# Interface substitutions in a minibinder against cytidine deaminase

## The starting interface

The starting design was an 86-residue minibinder that laid its second helix and an adjacent strand against cytidine deaminase from Actinomycetes.

Target sequence: MPDVDWNMLRGNATQAAAGAYVPYSRFAVGAAALVDDGRVVTGCNVENVSYGLTLCAECAVVCALHSTGGGRLLALACVDGHGSVLMPCGRCRQVLLEHGGSELLIDHPVRPRRLGDLLPDAFGLDDLPRERR

Starting binder sequence: SLEDEIESLIRRFADKLKEKDPDLEVYQLAQKLFKAFFDLAYEEFGESLNIEFFNFKAEDGLHIGAKIIDKKGEIVGVFDLNEFLQ

A model of the two together, with the target as the first chain:
Amino acid sequence: MPDVDWNMLRGNATQAAAGAYVPYSRFAVGAAALVDDGRVVTGCNVENVSYGLTLCAECAVVCALHSTGGGRLLALACVDGHGSVLMPCGRCRQVLLEHGGSELLIDHPVRPRRLGDLLPDAFGLDDLPRERR
Amino acid sequence: SLEDEIESLIRRFADKLKEKDPDLEVYQLAQKLFKAFFDLAYEEFGESLNIEFFNFKAEDGLHIGAKIIDKKGEIVGVFDLNEFLQ
């Protein structure tokens, strides 16, 4: 298990939150993730007036992962605009699962958590037909 | 019904938020619920329930609706979030 510099990830996530577009809720969220090649990718939430179209900070991290070369996520920190640790929403946990797997470490106020422990009944690649696995 | 129980959960959550912020707006409720609902529902019901939002036009203006979706992809509740602010 890699030693994760959580303070660094939280700092990057807090910086990303400053760019958030949140005119509706005024609730900024930032995220930062460690990639398996050593990159750190970041994102912030981008709200929409049609609120179901709002983009989560964690989804922006996944977009950044692939637009900067792909790979897998090893650890992710998610924070509010004050740097306090937040948990990903259920939707974002499913998004993250596909790009980091059940062993992806998620920041938590008490101790880091495995994503697999935070997402019971997840849909995964094993749920696809055998010929596509 | 599960829908009635989910409504009760959301109402209790919204009521607690209103105690801390009497001027709570519907977008703030939606955002906080978006982050918290999965864990709250799992703790209370043992169910993996997700929440999705949509906007709709009501008599008094724009409202935010919430759909609750279970692990089978079925909608198990639909709520008007503006109702919880009253």
């Amino acid at each position: 298990m890699p030693d994760v510099d959580w303070n660094m990830l939280r700092g990057n996530a807090t910086q990303a939150a400053a760019g958030a577009y949140v005119p509706y809720s005024r609730f900024a969220v930032g995220a930062a993730a460690l990639v398996d090649d050593g990159r750190v990718v970041t994102g912030c939430n981008v709200e929409n007036v049609s609120y179901g179209l709002t983009l989560c900070a964690e989804c922006a991290v996944v977009c950044a992962l692939h637009s900067t070369g792909g790979g897998r996520l090893l650890a992710l920190a998610c924070v509010d605009g004050h740097g306090s640790v937040l948990m990903p929403c259920g939707r974002c946990r499913q998004v993250l699962l596909e790009h980091g797997g059940s062993e992806l470490l998620i920041d938590h106020p008490v101790r880091p958590r495995r994503l697999g422990d935070l997402l019971p009944d997840a849909f995964g690649l094993d749920d696809l037909p055998r010929e596509r696995r | 019904s599960l829908e009635d129980e989910i409504e009760s959960l959301i109402r209790r959550f919204a009521d607690k938020l209103k105690e801390k912020d009497p001027d709570l707006e519907v977008y703030q409720l939606a955002q906080k619920l978006f982050k918290a609902f999965f864990d709250l529902a799992y703790e209370e019901f043992g169910e993996s329930l997700n929440i999705e939002f949509f906007n709709f036009k009501a008599e008094d203006g724009l409202h935010i609706g919430a759909k609750i979706i279970d692990k089978k992809g079925e909608i198990v509740g639909v709520f008007d979030l503006n109702e919880f602010l009253q």

At one end of the helix, binder Tyr27, Ala30 and Gln31 gathered around target Tyr51, joined from the binder's sheet by Phe53, Asn55 and Ile64. In the middle, binder Phe34 lay against target Cys56 and Cys89, while binder Lys35 and Asp39 formed salt bridges with target Glu58 and Arg93, respectively. At the far end, binder Phe38, Tyr42, Ser48 and Lys71 met the target loop from Leu119 to Asp121.

All structures and effects on binding were computed, not measured. Each candidate was built on and compared with the parent, the best design up to that point. Below, residues belong to the binder unless assigned to the target.

## The central face of helix 2

Phe34Trp/Asp39Glu ranked far worse than the starting design and was discarded. The indole retained target Cys56 and Cys89 and also reached target Thr54 and Arg91. Glu39 preserved the salt bridge to target Arg93, but Ser48 lost its hydrogen bond to target Asp121. The larger side chains may have disturbed the seating of the helix, although neither was tested alone.

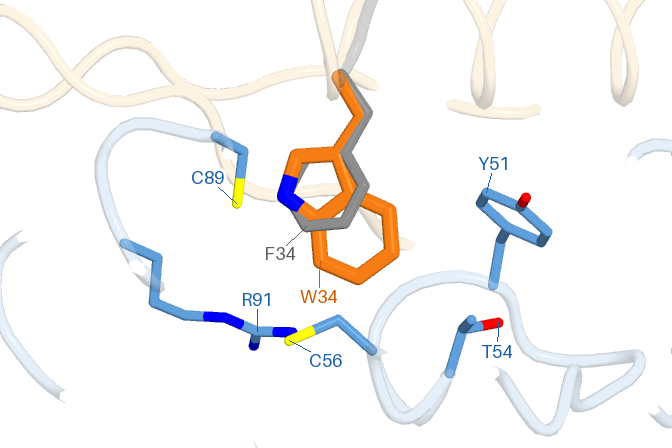
Phe34Trp near target Thr54, Cys56, Cys89 and Arg91, with the old side chain gray, the new one orange and target residues blue. Only one of the repeated predictions is pictured each time, with dashes for its possible hydrogen bonds; only those that persist from model to model count as bonds in the text.

Gln31Met/Tyr42Met left the ranking essentially unchanged, so the parent stayed. Met31 gave up the glutamine's hydrogen bond to target Tyr51 but kept its neighbors and added target Glu47. Met42 replaced the tyrosine against target Pro120, and Asn50 met target Gly90. Added packing may have offset the lost bond.

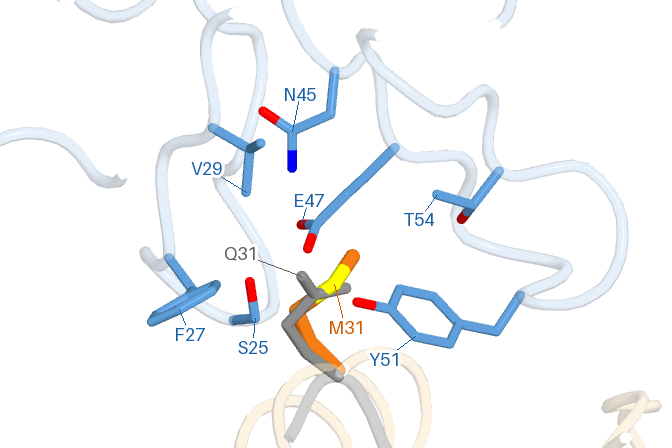
Gln31Met among target Ser25, Phe27, Glu47 and Tyr51.

Lys35Arg/Tyr42Met was predicted to stabilize the complex and became the parent. Arg35 kept the salt bridge to target Glu58 and the hydrogen bond to the backbone of target Met87, while losing contact with target Leu86. Met42 again covered target Pro120. Because Tyr42Met had also appeared in a neutral pair, arginine was a plausible, though not isolated, contributor: its broad guanidinium group may bridge a carboxylate and a carbonyl more readily than lysine's amine.

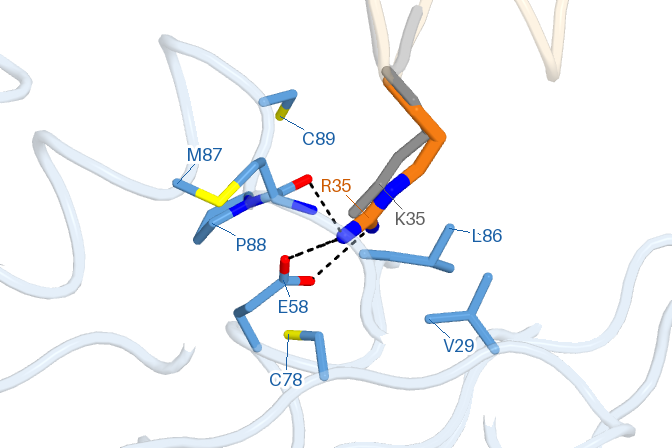
Lys35Arg beside target Glu58, Leu86 and Met87.

Arg35Tyr/Asn55Asp ranked worse and was dropped. Tyr35 turned toward target Phe27 and Val29, abandoning the arginine's polar links. Asp55 exchanged hydrogen bonds to the backbone of target Val49 and Tyr51 for one to target Ser50. Losing the central charge pair was the likely cost, despite a new salt bridge between Glu25 and target Arg26.

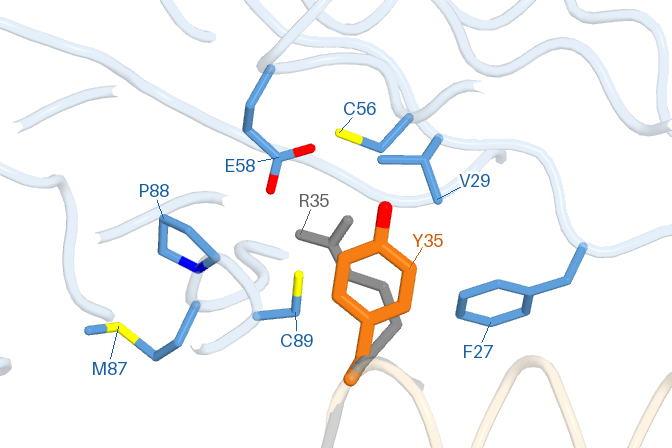
Arg35Tyr with target Phe27, Val29, Glu58 and Met87.

## The sheet and neighboring side chains

Phe38Met/Phe53Met was predicted to destabilize the complex and was not retained. Met38 still touched target Gly90 and Leu119, and Met53 still met target Tyr51, but Asn50 lost a hydrogen bond to the backbone of target Arg91. Flexible thioethers may have filled these sites less well than flat, rigid rings.

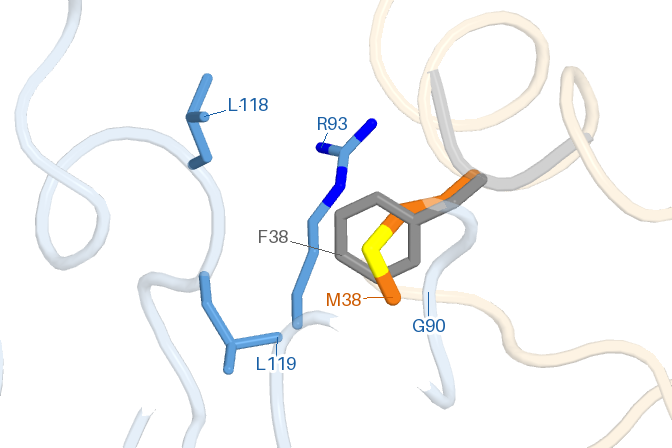
Phe38Met near target Gly90, Arg93 and Leu119.

With Phe53Tyr/Ile64Ser, the design ranked worse, and the parent stood. Tyr53 maintained the ring contact with target Tyr51, whereas the short, polar Ser64 no longer reached that residue. Asn55 also lost its bond to the backbone of target Val49. Thinner nonpolar cover around the target tyrosine could explain the result, though the added hydroxyl at position 53 may have contributed.

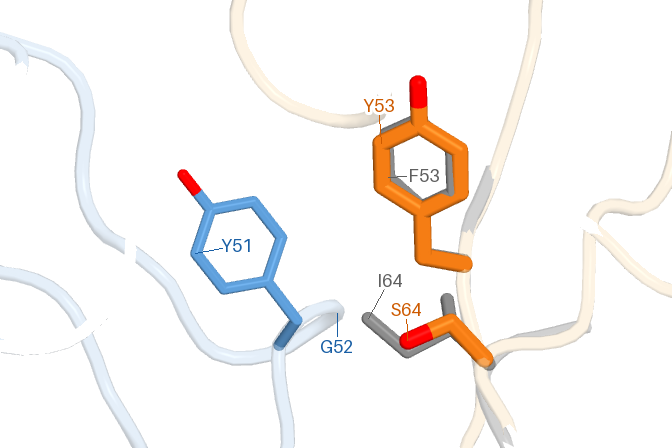
Phe53Tyr/Ile64Ser facing target Tyr51 and Gly52.

Glu25Phe/Phe53Val ranked far worse and was rejected. Glu25 had only grazed target Tyr24, and Phe25 found no lasting partner. Val53 still met target Tyr51, with a smaller surface to offer. Gln28 gained a bond to the backbone of target Ser25, but Gln31, Phe38 and Met42 lost contact with target Ser25, Leu119 and Pro120, respectively, suggesting a disturbed fit along the whole helix.

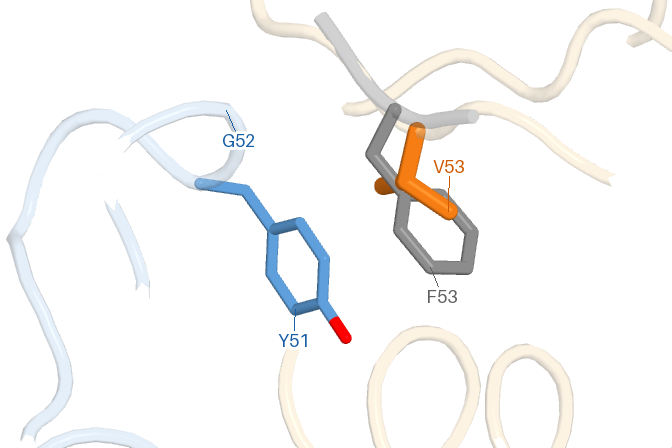
Phe53Val beside target Tyr51 and Gly52.

## Helix 2 and the flanking loops

Tyr27Phe/Phe34Tyr ranked level with the parent and was not adopted. Without the hydroxyl, Phe27 lost the bond to the backbone of target Val49, but it stayed against target Tyr24 and Tyr51 and added target Ser25. Tyr34 kept the contact with target Cys89, and Glu25 paired with target Arg26. The ring at position 27 appeared more important than its hydroxyl, unless the other changes masked a cost.

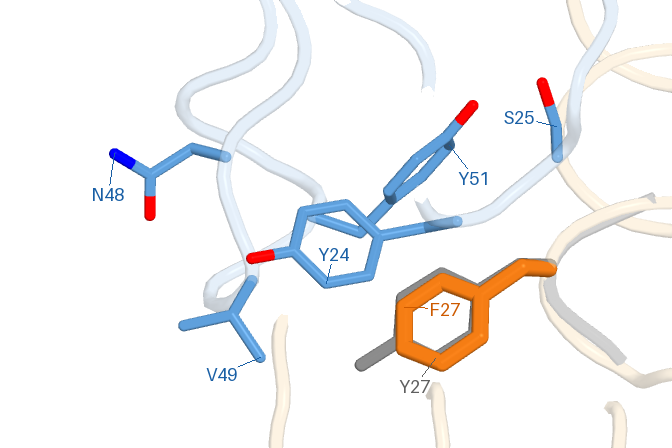
Tyr27Phe among target Tyr24, Ser25, Val49 and Tyr51.

Ser48Gln/Lys71His had little predicted effect, leaving the parent in place. Both original residues had engaged target Asp121, the serine by a hydrogen bond and the lysine by a salt bridge. Gln48 merely rested against it, and His71 hardly reached it. Met42 lost target Pro120, while Glu25 gained the bridge to target Arg26. Polar links at this edge may be worth little because water competes for them.

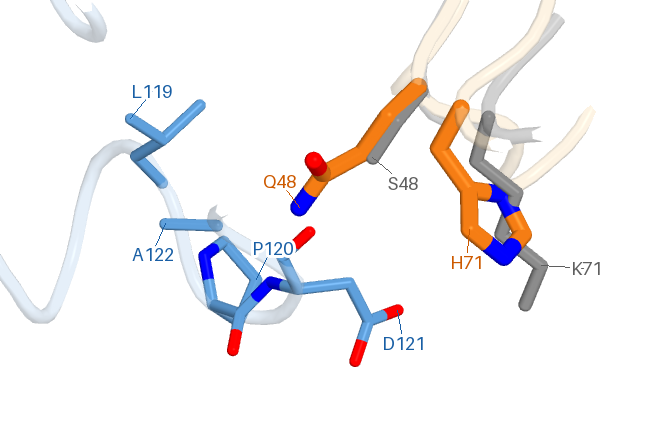
Ser48Gln/Lys71His near target Pro120 and Asp121.

After Glu25Gly/Lys32Gln, the ranking was about the same, and neither substitution was kept. Glycine removed a marginal contact with target Tyr24, and Gln32 only brushed target Phe27, against which the lysine had lain. Neither original contact seemed to contribute much.

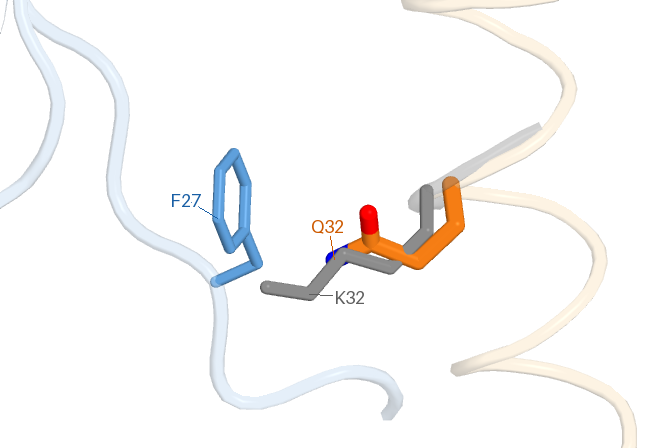
Lys32Gln beside target Phe27.

Phe34Trp/Arg35Glu was predicted to destabilize the complex greatly and was discarded. Trp34 spread from target Cys89 to target Tyr51 and Thr54. Glu35 lost the links to target Glu58 and Met87 and lay against target Phe27 instead. The binder shifted, and Asn55 no longer rested on target Ser50. Repulsion from target Glu58 was a likely cause, but tryptophan at position 34 had now figured in two large declines.

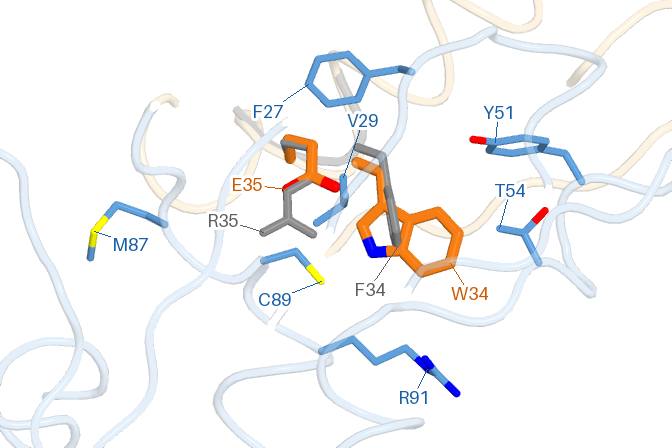
Phe34Trp/Arg35Glu with target Phe27, Tyr51, Thr54 and Cys89.

## Around target Val49, Ser50 and Tyr51

Phe34Leu/Asn55Asp ranked better, and both substitutions were carried forward. Leu34 held the contact with target Cys89 using less bulk. Asp55 again traded the asparagine's bonds to the target backbone for a hydrogen bond to target Ser50. A compact aliphatic residue may suit the surface near the target cysteine, but the two effects were not separated. The result also pointed to Arg35Tyr as the liability in the earlier Asn55Asp candidate.

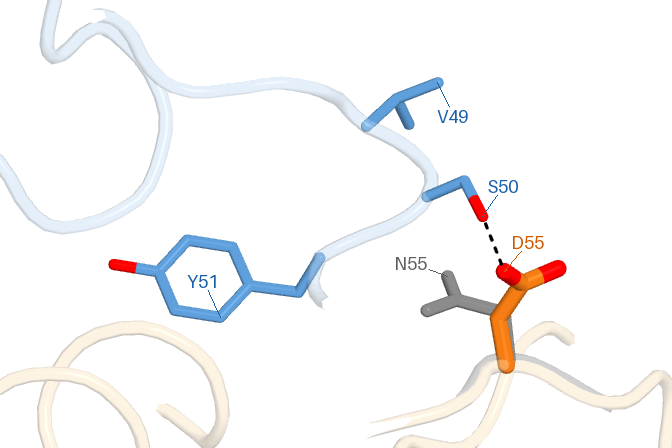
Asn55Asp along target Val49, Ser50 and Tyr51.

Tyr27Arg/Ala30Asn ranked far worse than this new parent and was dropped. Tyr27 had contacted target Tyr24, Ser25 and Tyr51 and bonded to the backbone of target Val49, while Ala30 sat against target Tyr51. The candidate could not be placed reliably on the target, so its contacts were unknown. Replacing a ring with a charge, and a methyl with a larger amide, plausibly spoiled a close nonpolar fit.

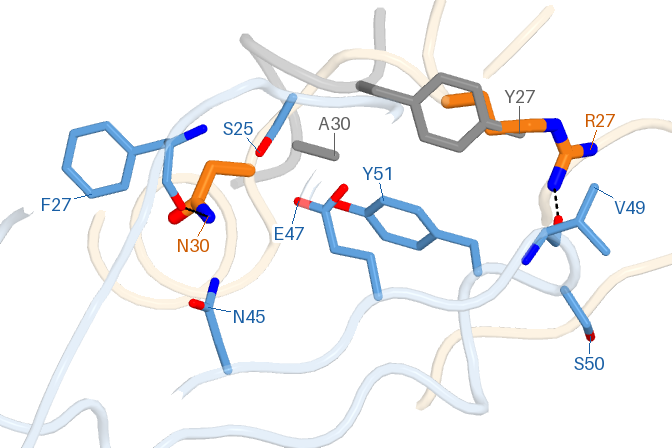
Tyr27Arg/Ala30Asn with target Ser25, Val49 and Tyr51.

Asp55Ser/Lys71Glu made no appreciable difference to the ranking and was not kept. Ser55 stayed against target Ser50 but moved its hydrogen bond to the backbone of target Tyr51, suggesting that several small polar residues could serve here. Glu71 all but lost the lysine's contact with target Asp121, again implying a tolerant edge.

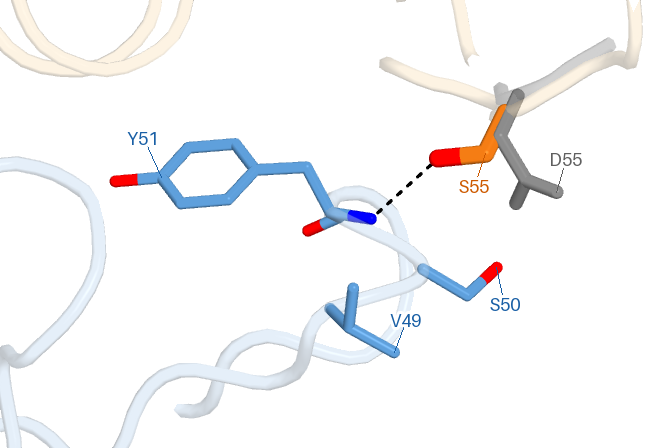
Asp55Ser beside target Val49, Ser50 and Tyr51.

## Helix 2 and strand 1

Arg35Tyr/Asn50Ile was predicted to destabilize the complex, so the parent remained. This time Tyr35 hydrogen-bonded to target Glu58 and lay among target Val29, Leu86, Pro88 and Cys89. Ile50 touched target Arg91, where the asparagine had met target Gly90. Broader packing apparently did not replace the arginine's salt bridge and backbone bond, although Ile50 may have shared the cost.

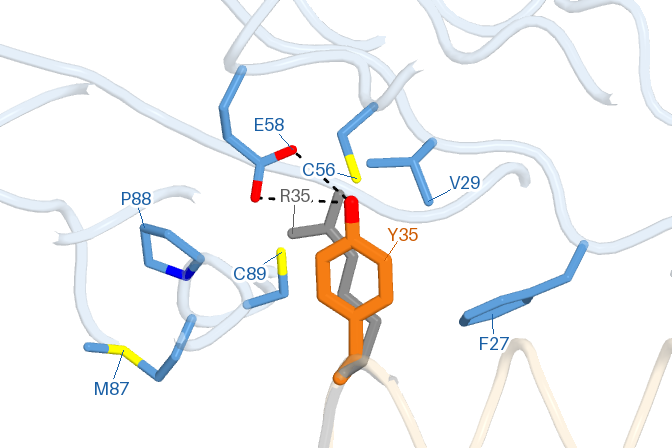
Arg35Tyr among target Val29, Glu58, Pro88 and Cys89.

Gln31Trp/Lys32Tyr was predicted to stabilize the complex and became the parent. Trp31 lost the glutamine's bond to target Tyr51 but retained target Ser25 and Phe27, extended to target Val29 and Leu86, and hydrogen-bonded to the backbone of target Phe27. Tyr32 took the lysine's place against that same phenylalanine. Gln28 gained interactions with target Ser25 and Phe27, and Leu34 reached target Cys56, while Ile64 left target Tyr51. An indole, offering both a wide nonpolar face and an NH donor, seemed well matched to this patch, but the gain belonged to the pair.

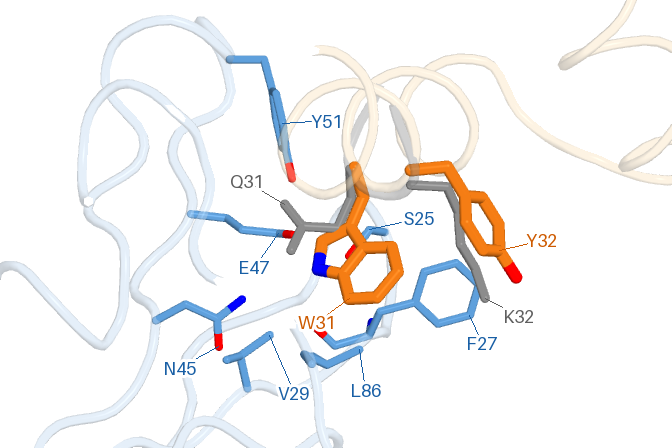
Gln31Trp/Lys32Tyr against target Ser25, Phe27, Val29 and Leu86.

Arg35Val/Asp55Pro ranked far worse and was rejected. Short and uncharged, Val35 lost target Glu58 and only skimmed target Met87 and Cys89. Pro55 touched target Ser50 without bonding to it. Trp31 also lost its bond to the target backbone, and Leu34 parted from target Cys56. Besides removing polar anchors, these residues may have strained the fold, since valine is a poor helix former and proline disrupts strands.

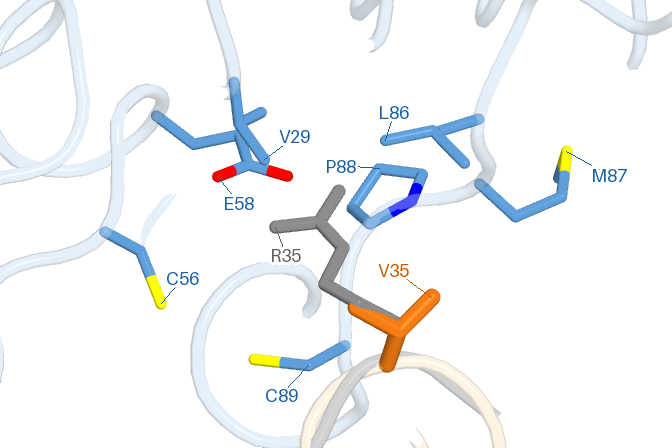
Arg35Val near target Glu58, Met87 and Cys89.

Met42Tyr/Phe53Leu ranked worse and was not adopted. The restored Tyr42 still met target Pro120, and Leu53 still met target Tyr51. Leu34, however, left target Cys56 and Cys89 for target Tyr51, which Ile64 also regained. Neighbors may have rearranged around the smaller side chain at position 53, though a cost from Tyr42 could not be excluded.

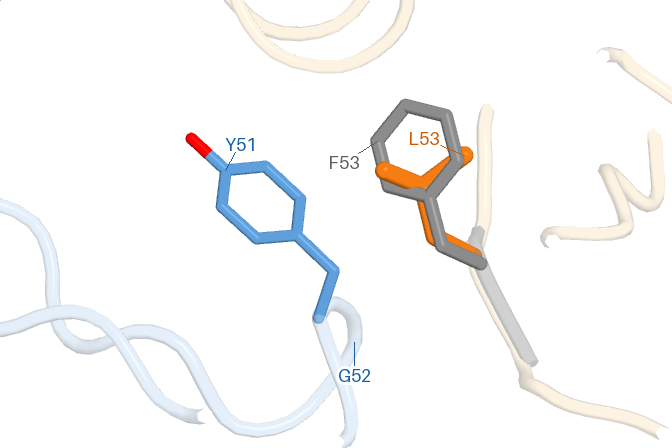
Phe53Leu facing target Tyr51 and Gly52.

## The complete interface

The best design carried Gln31Trp/Lys32Tyr/Phe34Leu/Lys35Arg/Tyr42Met/Asn55Asp. It ranked far better than the starting design, and its interface was predicted with confidence.

Final binder sequence: SLEDEIESLIRRFADKLKEKDPDLEVYQLAWYLLRAFFDLAMEEFGESLNIEFFDFKAEDGLHIGAKIIDKKGEIVGVFDLNEFLQ

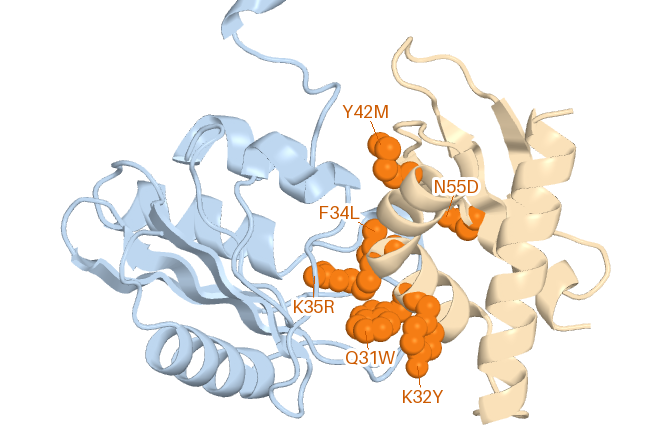
The final complex, with the target pale blue, the binder pale orange and side chains that differ from the start as orange spheres.

The predictions favored a helix with a positive anchor at its center and hydrophobic groups on either side. The anchor was Arg35, linking target Glu58 to the backbone of target Met87. Beside it, the preferred combination placed Trp31 and Tyr32 around target Phe27 and a compact Leu34 against target Cys56 and Cys89. Target Tyr51 was best accommodated by an aromatic ring at binder position 27, a small Ala30 and Phe53, with a short hydrogen-bonding residue such as aspartate or serine at position 55. Phe38 and Met42 covered target Leu119 and Pro120, and Asp39 paired with target Arg93. Loop positions 48 and 71 tolerated change, and position 25 accepted glycine.

Because substitutions came in pairs, individual liabilities remained inferences. The predictions disfavored every candidate that removed the positive charge at position 35, placed tryptophan at position 34 or replaced Phe53, as well as those carrying Arg27 with Asn30, or Pro55. They favored matching charge and shape at these sites over simply touching more of the target.